Substitutions in a minibinder against a Streptomyces carrier domain-containing protein

The target was a carrier domain-containing protein from Streptomyces.

Target sequence: MEQVRSWLLARNPEVTAIGWDEDLIDSRLIDSLDFPQLLLLLEELAGHELELTAENVVGFRTLRGIRDTVLADTLGTDAVSHE

Starting binder: SLIERLLKKIEKILEKLQEIVENLKEEIKEAKKAKEKEKTRSVRSILNYIDWFPKDLMEKYEELKAAQ

The predicted pose of the binder on its target:
Amino acid sequence: MEQVRSWLLARNPEVTAIGWDEDLIDSRLIDSLDFPQLLLLLEELAGHELELTAENVVGFRTLRGIRDTVLADTLGTDAVSHE
Amino acid sequence: SLIERLLKKIEKILEKLQEIVENLKEEIKEAKKAKEKEKTRSVRSILNYIDWFPKDLMEKYEELKAAQ
């Protein structure tokens, strides 16, 4: 999630913090062209193509939704015990 | 090239967004027919967040394509 937050902050230099549930489009932190670029970034982080659904599109308007979509795929790895 | 990948990704997103918008409009019709006011309001809220998206993205896609 640090990469997504940094990407948004770099595009919005007057912004210092972004709320987890803040609507990124209503706040004008992203526009329609930013969404394809964000999706490409998210697919790179996930390591595979992400399916575009109404639920995912709504979820991608907030940092919480983005985190939940990306982390759901990465949380499939079992915890490794340290010995 | 990076620009060609982005343009193709935008094209796929536009097609998918139009499909999603049409499906949401049908869900609103079904919810209205069933007199489900909360569902109608919920689906309409989602549609309002998405409906502008394909129109605005198409405009920017054409600008990007022209700029190469």

Every structure and binding outcome here was predicted from a model of the interface, and none was measured.

The first mutant, I20L/D56H, came out behind the starting baseline in the prediction. Binder Ile20 had rested against target Leu52, Thr53 and Ala54, and binder Asp56 had hydrogen-bonded to target Ser32. The mutant could not be placed reliably on the target. Histidine may have spoiled the hydrogen bond, or leucine's different branching may have fitted poorly.

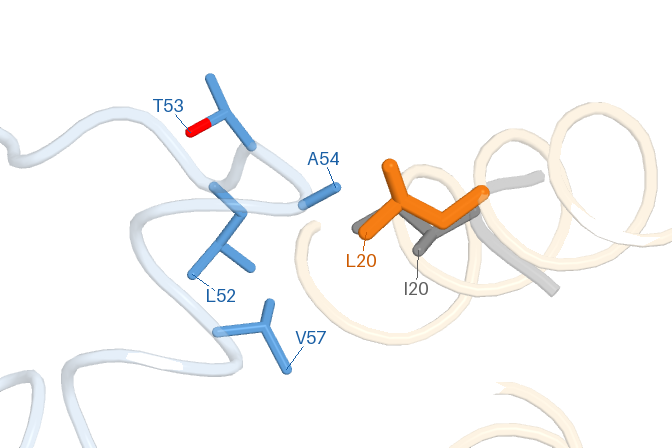
I20L beside target Leu52, Thr53, Ala54 and Val57, with the old side chain in gray, the new one in orange and target residues in blue. Each close-up shows one of several predicted models, with close polar atoms joined by dashes; the text follows the consensus of the predictions, so the two can differ.

L17D/L57G was predicted to weaken binding and gave no trustworthy complex. Binder Leu17 had only grazed target Val57, while binder Leu57 had packed against target Ser32 and Pro36. Glycine removes that side chain and tends to loosen a helix, and aspartate puts a charge near a nonpolar surface, so either could have been responsible.

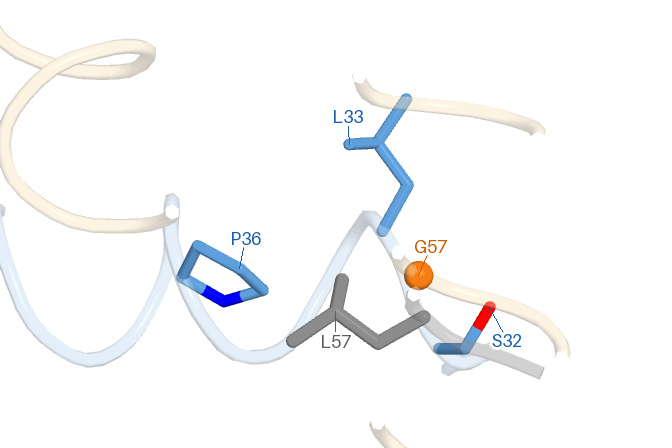
L57G with target Ser32, Leu33 and Pro36.

L17V/W52N/F53Q was expected to hurt, and its binding mode was also left uncertain. In the baseline, binder Trp52 lay against target Ile25 and Ser32, and binder Phe53 against target Ser32 and Phe35. Trading both aromatic side chains for polar amides probably gave up too much hydrophobic packing, though Val17 may have contributed.

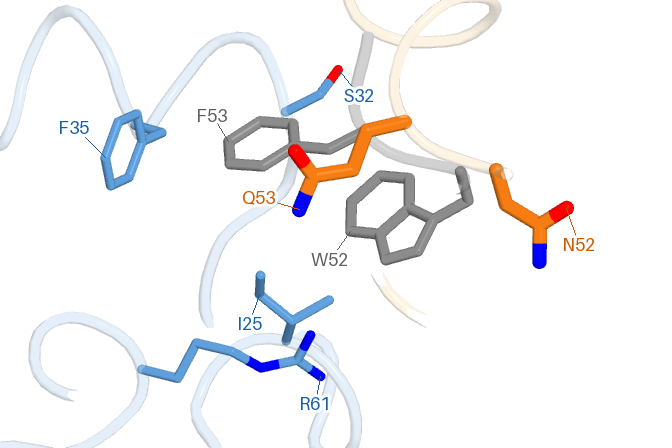
F53Q and W52N, overlaid on the baseline's pose, with target Ile25, Ser32, Phe35 and Arg61.

I46T/F53L came out ahead in the prediction and became the baseline. Binder Leu53 kept the phenylalanine's contacts with target Ser32 and Phe35. Binder Thr46 only brushed target Ala54 and Val58, whereas isoleucine had packed against Val58. Its neighbors took over, with binder Tyr49 reaching target Val58 and binder Ile50 reaching both Ala54 and Val58. The smaller side chains may have let the second helix settle more snugly, although their effects could not be separated.

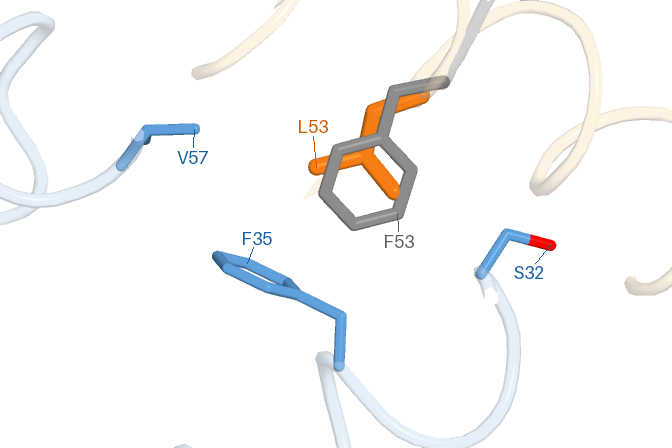
F53L with target Ser32, Phe35 and Val57.

With I13V/I50M, predicted binding was about unchanged, so the baseline stayed. Binder Val13 kept target Phe35 and picked up Leu52, but lost Pro36 and Leu39. Binder Met50 held only target Val57, giving up Ala54 and Val58, and binder Lys60 lost a hydrogen bond to target Ser32. The contacts did not explain why these losses cost so little.

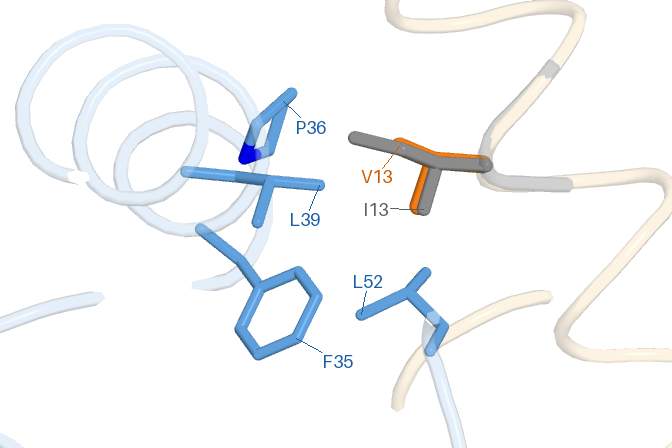
I13V with target Phe35, Pro36, Leu39 and Leu52.

K9I/I13E fell behind in the prediction, with no dependable placement on the target. Binder Lys9 had laid its aliphatic stem along target Leu39 and Leu40 and formed a salt bridge with Glu43, which isoleucine cannot do. Binder Ile13 had faced target Phe35, Pro36 and Leu39, a greasy patch where burying a glutamate was likely to be costly.

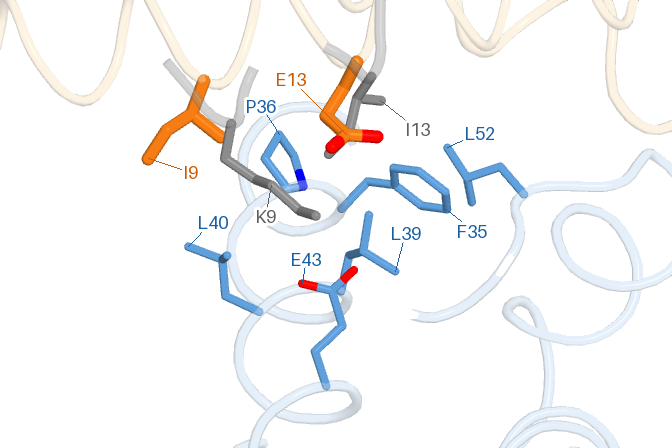
I13E and K9I with target Phe35, Pro36, Leu39, Leu40, Glu43 and Leu52.

L2P/I13V was predicted to strengthen binding, and both substitutions were carried forward. Binder Val13 retained target Phe35 and Pro36 and exchanged Leu39 for Leu52, so the patch still had a compact hydrophobic partner. Binder position 2 made no lasting target contact as either residue. Proline is usually tolerated in a helix's first turn, where its missing amide hydrogen matters little. Which substitution supplied the gain remained unclear.

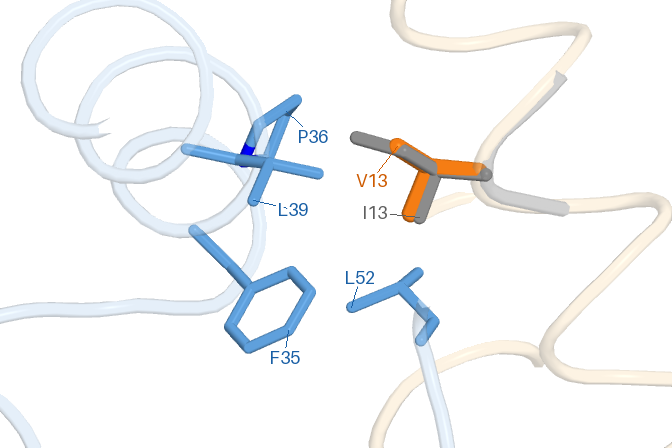
I13V among target Phe35, Pro36, Leu39 and Leu52.

K16E/E26Q/E63A came out level in the prediction and was not kept. Binder residue 16 leaned on target Leu52 as either lysine or glutamate, suggesting that the contact relied on the side chain's methylene groups more than its charge. Binder positions 26 and 63 had no steady partner on the target before or after.

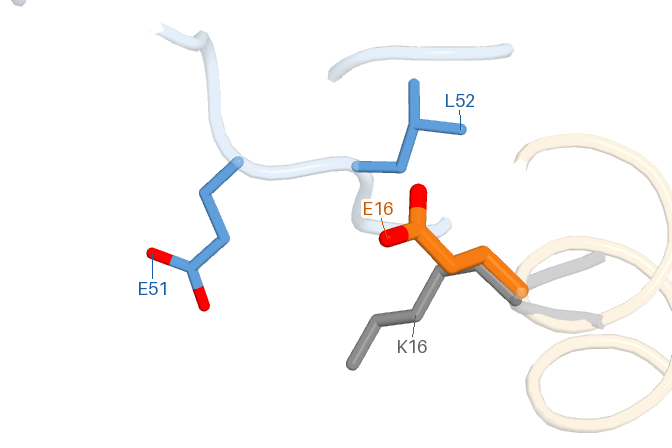
K16E with target Glu51 and Leu52.

V13I/T46I/L53F, which restored three starting residues, was expected to hurt. Binder Ile13 added target Leu39 to its contacts, binder Phe53 added target Val57, and binder Ile46 only skimmed target Val58. Touching more residues therefore did not mean a better prediction. The extra bulk may have made the helices sit less comfortably, but the contacts alone did not show this.

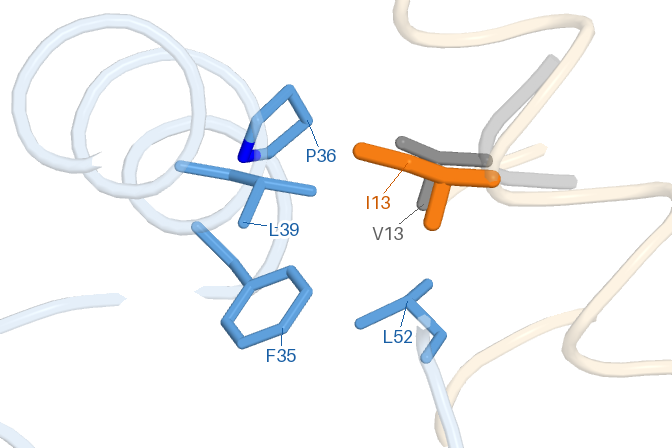
V13I with target Phe35, Pro36, Leu39 and Leu52.

The prediction put L53I/L57Y behind the baseline. Binder Ile53 still met target Ser32 and Phe35. Binder Tyr57 kept target Ser32 and Leu33 but lost Pro36, while binder Lys60 gained contact with target Leu33. A flat, larger tyrosine may have suited the space beside the proline less well than leucine, and beta-branching at binder position 53 could also have altered the fit.

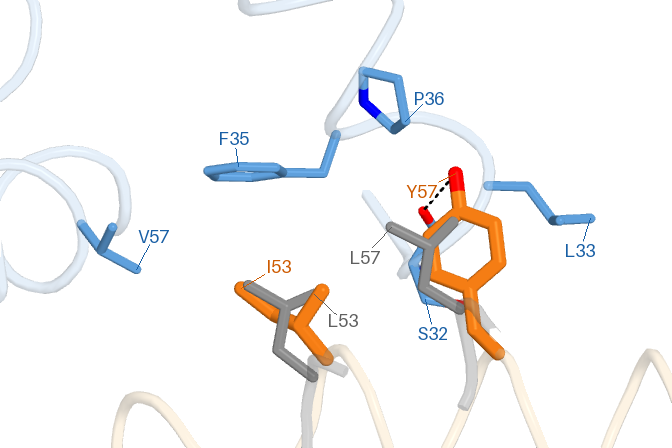
L57Y and L53I with target Ser32, Leu33, Phe35, Pro36 and Val57.

K9V/T46P/K60V was predicted to weaken binding. Binder Val9 touched target Pro36 and Leu40 but could not pair with Glu43. Binder Val60 touched target Leu33 in place of the lysine's salt bridge to Asp31 and hydrogen bond to Ser32. Packing shifted elsewhere too, with binder Leu6 moving from target Gln37 to Leu33. The new nonpolar contacts apparently did not make up for the lost polar ones, and binder Pro46, which just grazed target Val58, may also have strained the second helix.

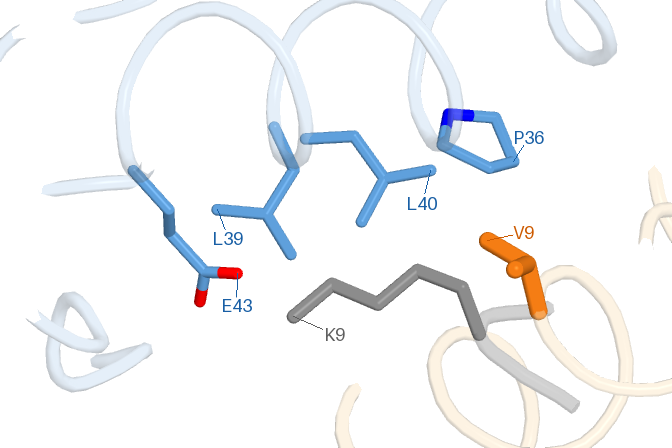
K9V with target Pro36, Leu39, Leu40 and Glu43.

R5K/L6M/Y49L made little difference to the prediction and was set aside. Binder position 5 lost a faint contact with target Leu40, while binder Met6 reached that leucine and kept target Gln37. Binder Leu49 held target Val58 but no longer extended to Arg61. A gain on one helix may have offset a loss on the other, or these positions may simply have been tolerant.

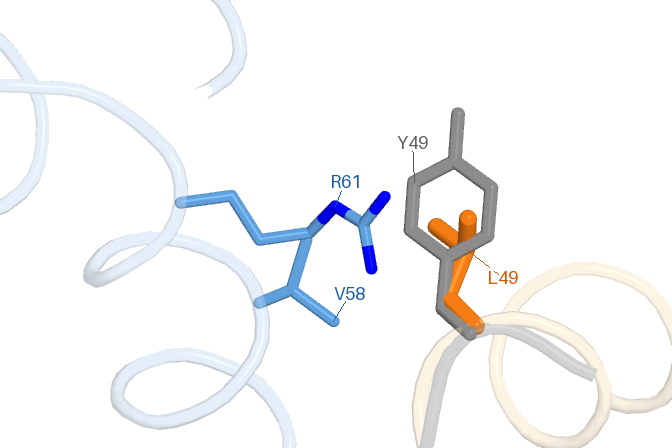
Y49L with target Val58 and Arg61.

For K9A/L53F, the prediction was weaker binding. Binder Ala9 retained target Leu40 but lost Leu39 and the salt bridge to Glu43, which paired with binder Lys12 instead. Binder Phe53 met target Ser32 and Phe35, just as leucine had. The replacement bridge did not rescue the mutant, perhaps because the packing of the Lys9 stem also mattered or because the phenylalanine carried its own cost.

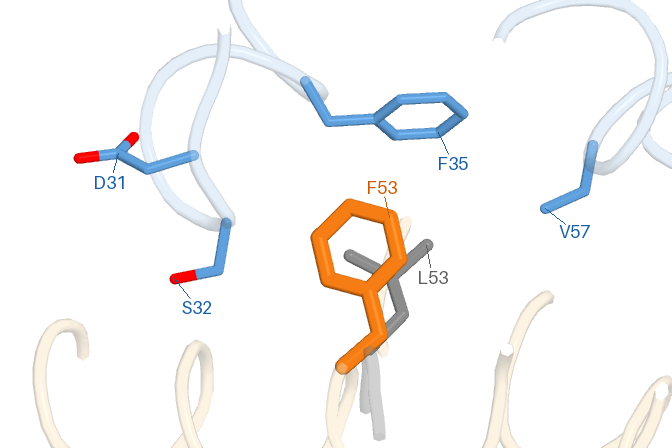
L53F with target Asp31, Ser32, Phe35 and Val57.

P2M/V13I/L53F came out behind in the prediction. Binder Met2 found no steady target contact, and binder Ile13 swapped target Leu52 for Leu39. Binder Phe53 reached target Val57, while binder Leu57, a turn further along, lost target Leu33. This fitted the idea that bulkier residues at binder positions 13 and 53 disturbed neighboring packing, without singling out either.

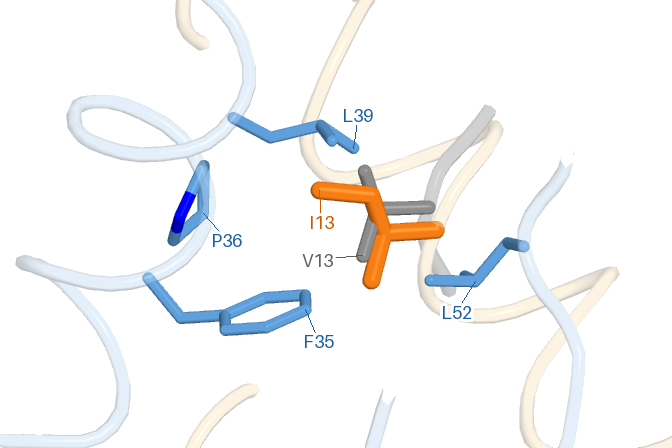
V13I among target Phe35, Pro36, Leu39 and Leu52.

I20V/L53V was expected to hurt. Binder Val20 kept target Thr53 and Ala54 but lost Leu52, and binder Val53 stayed on target Ser32 and Phe35. Binder Leu17, Thr46 and Tyr49 gained packing on target Leu52, Val58 and Ile25, respectively. However, binder Val13 lost target Phe35, and binder Ile50 lost target Ala54 and Val58. Trimming side chains seemed to have a limit, beyond which the interface rearranged unfavorably.

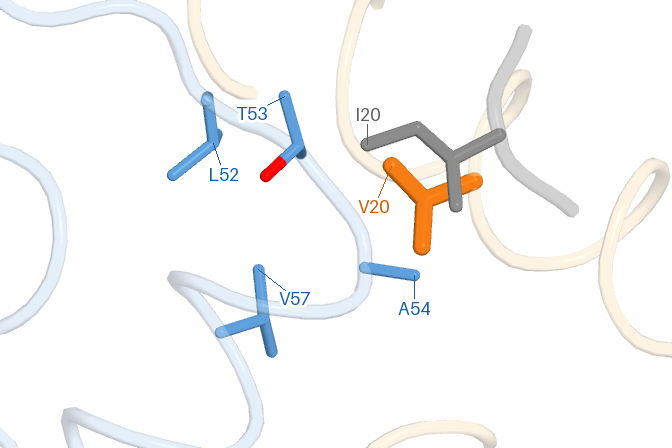
I20V with target Leu52, Thr53, Ala54 and Val57.

E38A/P54R/E62K came out far ahead in the prediction and became the baseline. None of these binder positions made steady target contact before or after. Binder Tyr49 gained target Ile25 and Val57, while binder Ile50 lost target Val58 and binder Trp52 lost target Ser32, shifts that hardly explained so large a gain. Replacing a proline within the second helix may have regularized the backbone carrying many interface residues. The substitutions also made the binder more positive, which may have suited this acidic target. Neither explanation was tested separately.

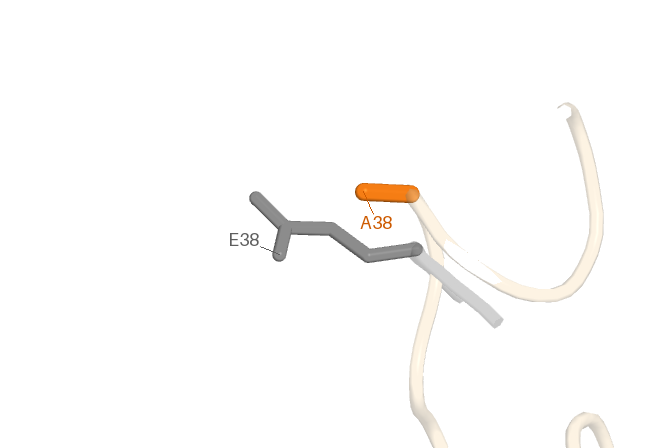
E38A, with no target residue near enough to be drawn.

K16E/E36D was expected neither to help nor to hurt, and the baseline stood. Binder Glu16 again preserved the contact with target Leu52, and binder Asp36 sat in a loop without a steady target partner. A new salt bridge between binder Lys12 and target Glu49 brought no evident net benefit.

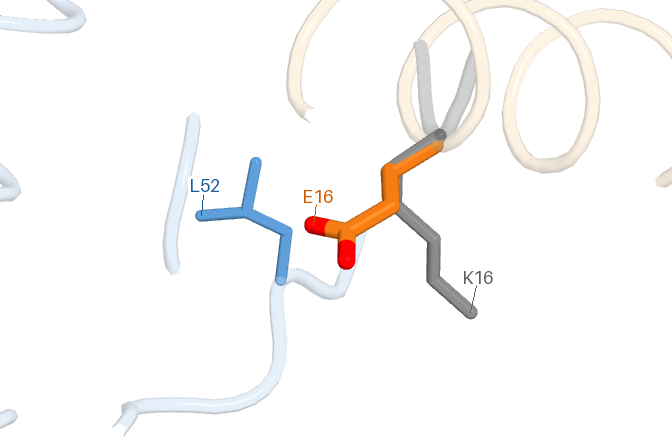
K16E with target Leu52.

P2L/T46I/L53F was predicted to weaken binding greatly. The substituted positions behaved much as before: binder Leu2 made no lasting contact, binder Ile46 brushed target Ala54 and Val58, and binder Phe53 met target Ser32 and Phe35. Binder Tyr49 lost target Ile25, although binder Lys9 gained target Pro36 and binder Lys12 paired with target Glu49. The contacts did not account for the size of the drop, but its direction matched every other mutant that restored Phe53.

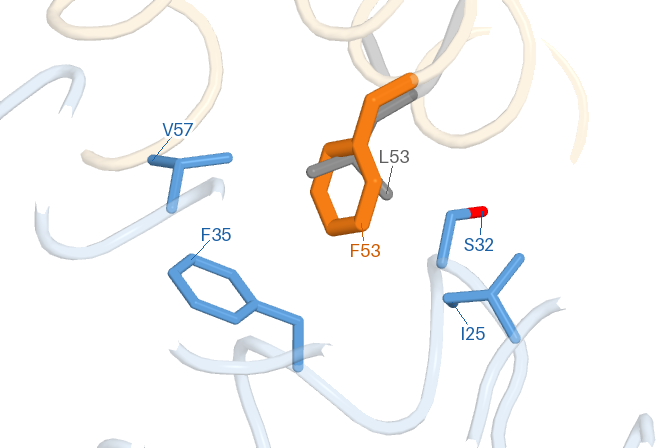
L53F with target Ile25, Ser32, Phe35 and Val57.

The best design overall carried L2P/I13V/E38A/I46T/F53L/P54R/E62K. It came out far ahead of the starting binder in the prediction, and its interface was modeled with confidence.

Final binder: SPIERLLKKIEKVLEKLQEIVENLKEEIKEAKKAKEKAKTRSVRSTLNYIDWLRKDLMEKYKELKAAQ

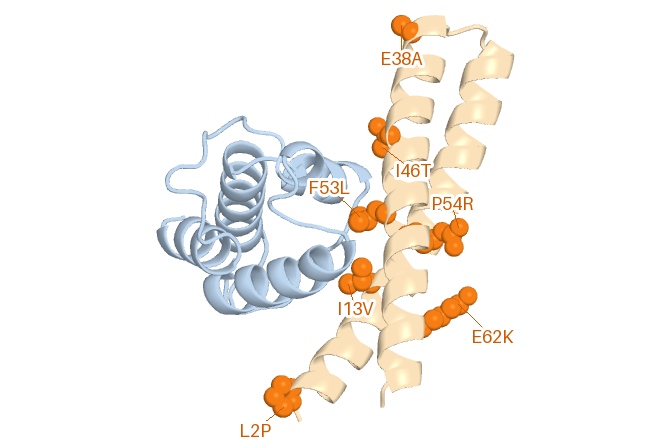
The whole final complex, with the target in pale blue, the binder in pale orange and side chains that differ from the start as orange spheres.

Taken together, the predictions favored moderately sized hydrophobic side chains over the target's Phe35, Pro36, Leu52, Ala54 and Val57. The binder supplied Ile10, Val13, Leu17, Ile20 and Leu24 from its first helix, and Ile50, Leu53 and Leu57 from its second. Leucine at binder position 53 was the most consistent preference, since mutants replacing it with phenylalanine, isoleucine or valine all fell behind, though always alongside other substitutions. The binder's aromatic Tyr49 and Trp52 covered target Ile25. Around this packing, the favored designs kept binder Lys9 paired with target Glu43, binder Lys60 with target Asp31 and Ser32, and binder Asp56 with target Ser32. Binder position 16 accepted either charge.

The predictions also leaned toward a small residue at binder position 46, a second helix free of proline and a more positive surface, each inferred from combined substitutions. They argued against acidic residues at binder positions 13 and 17, polar amides at 52 and 53, glycine or tyrosine at 57, and nonpolar replacements for the lysines at 9 and 60.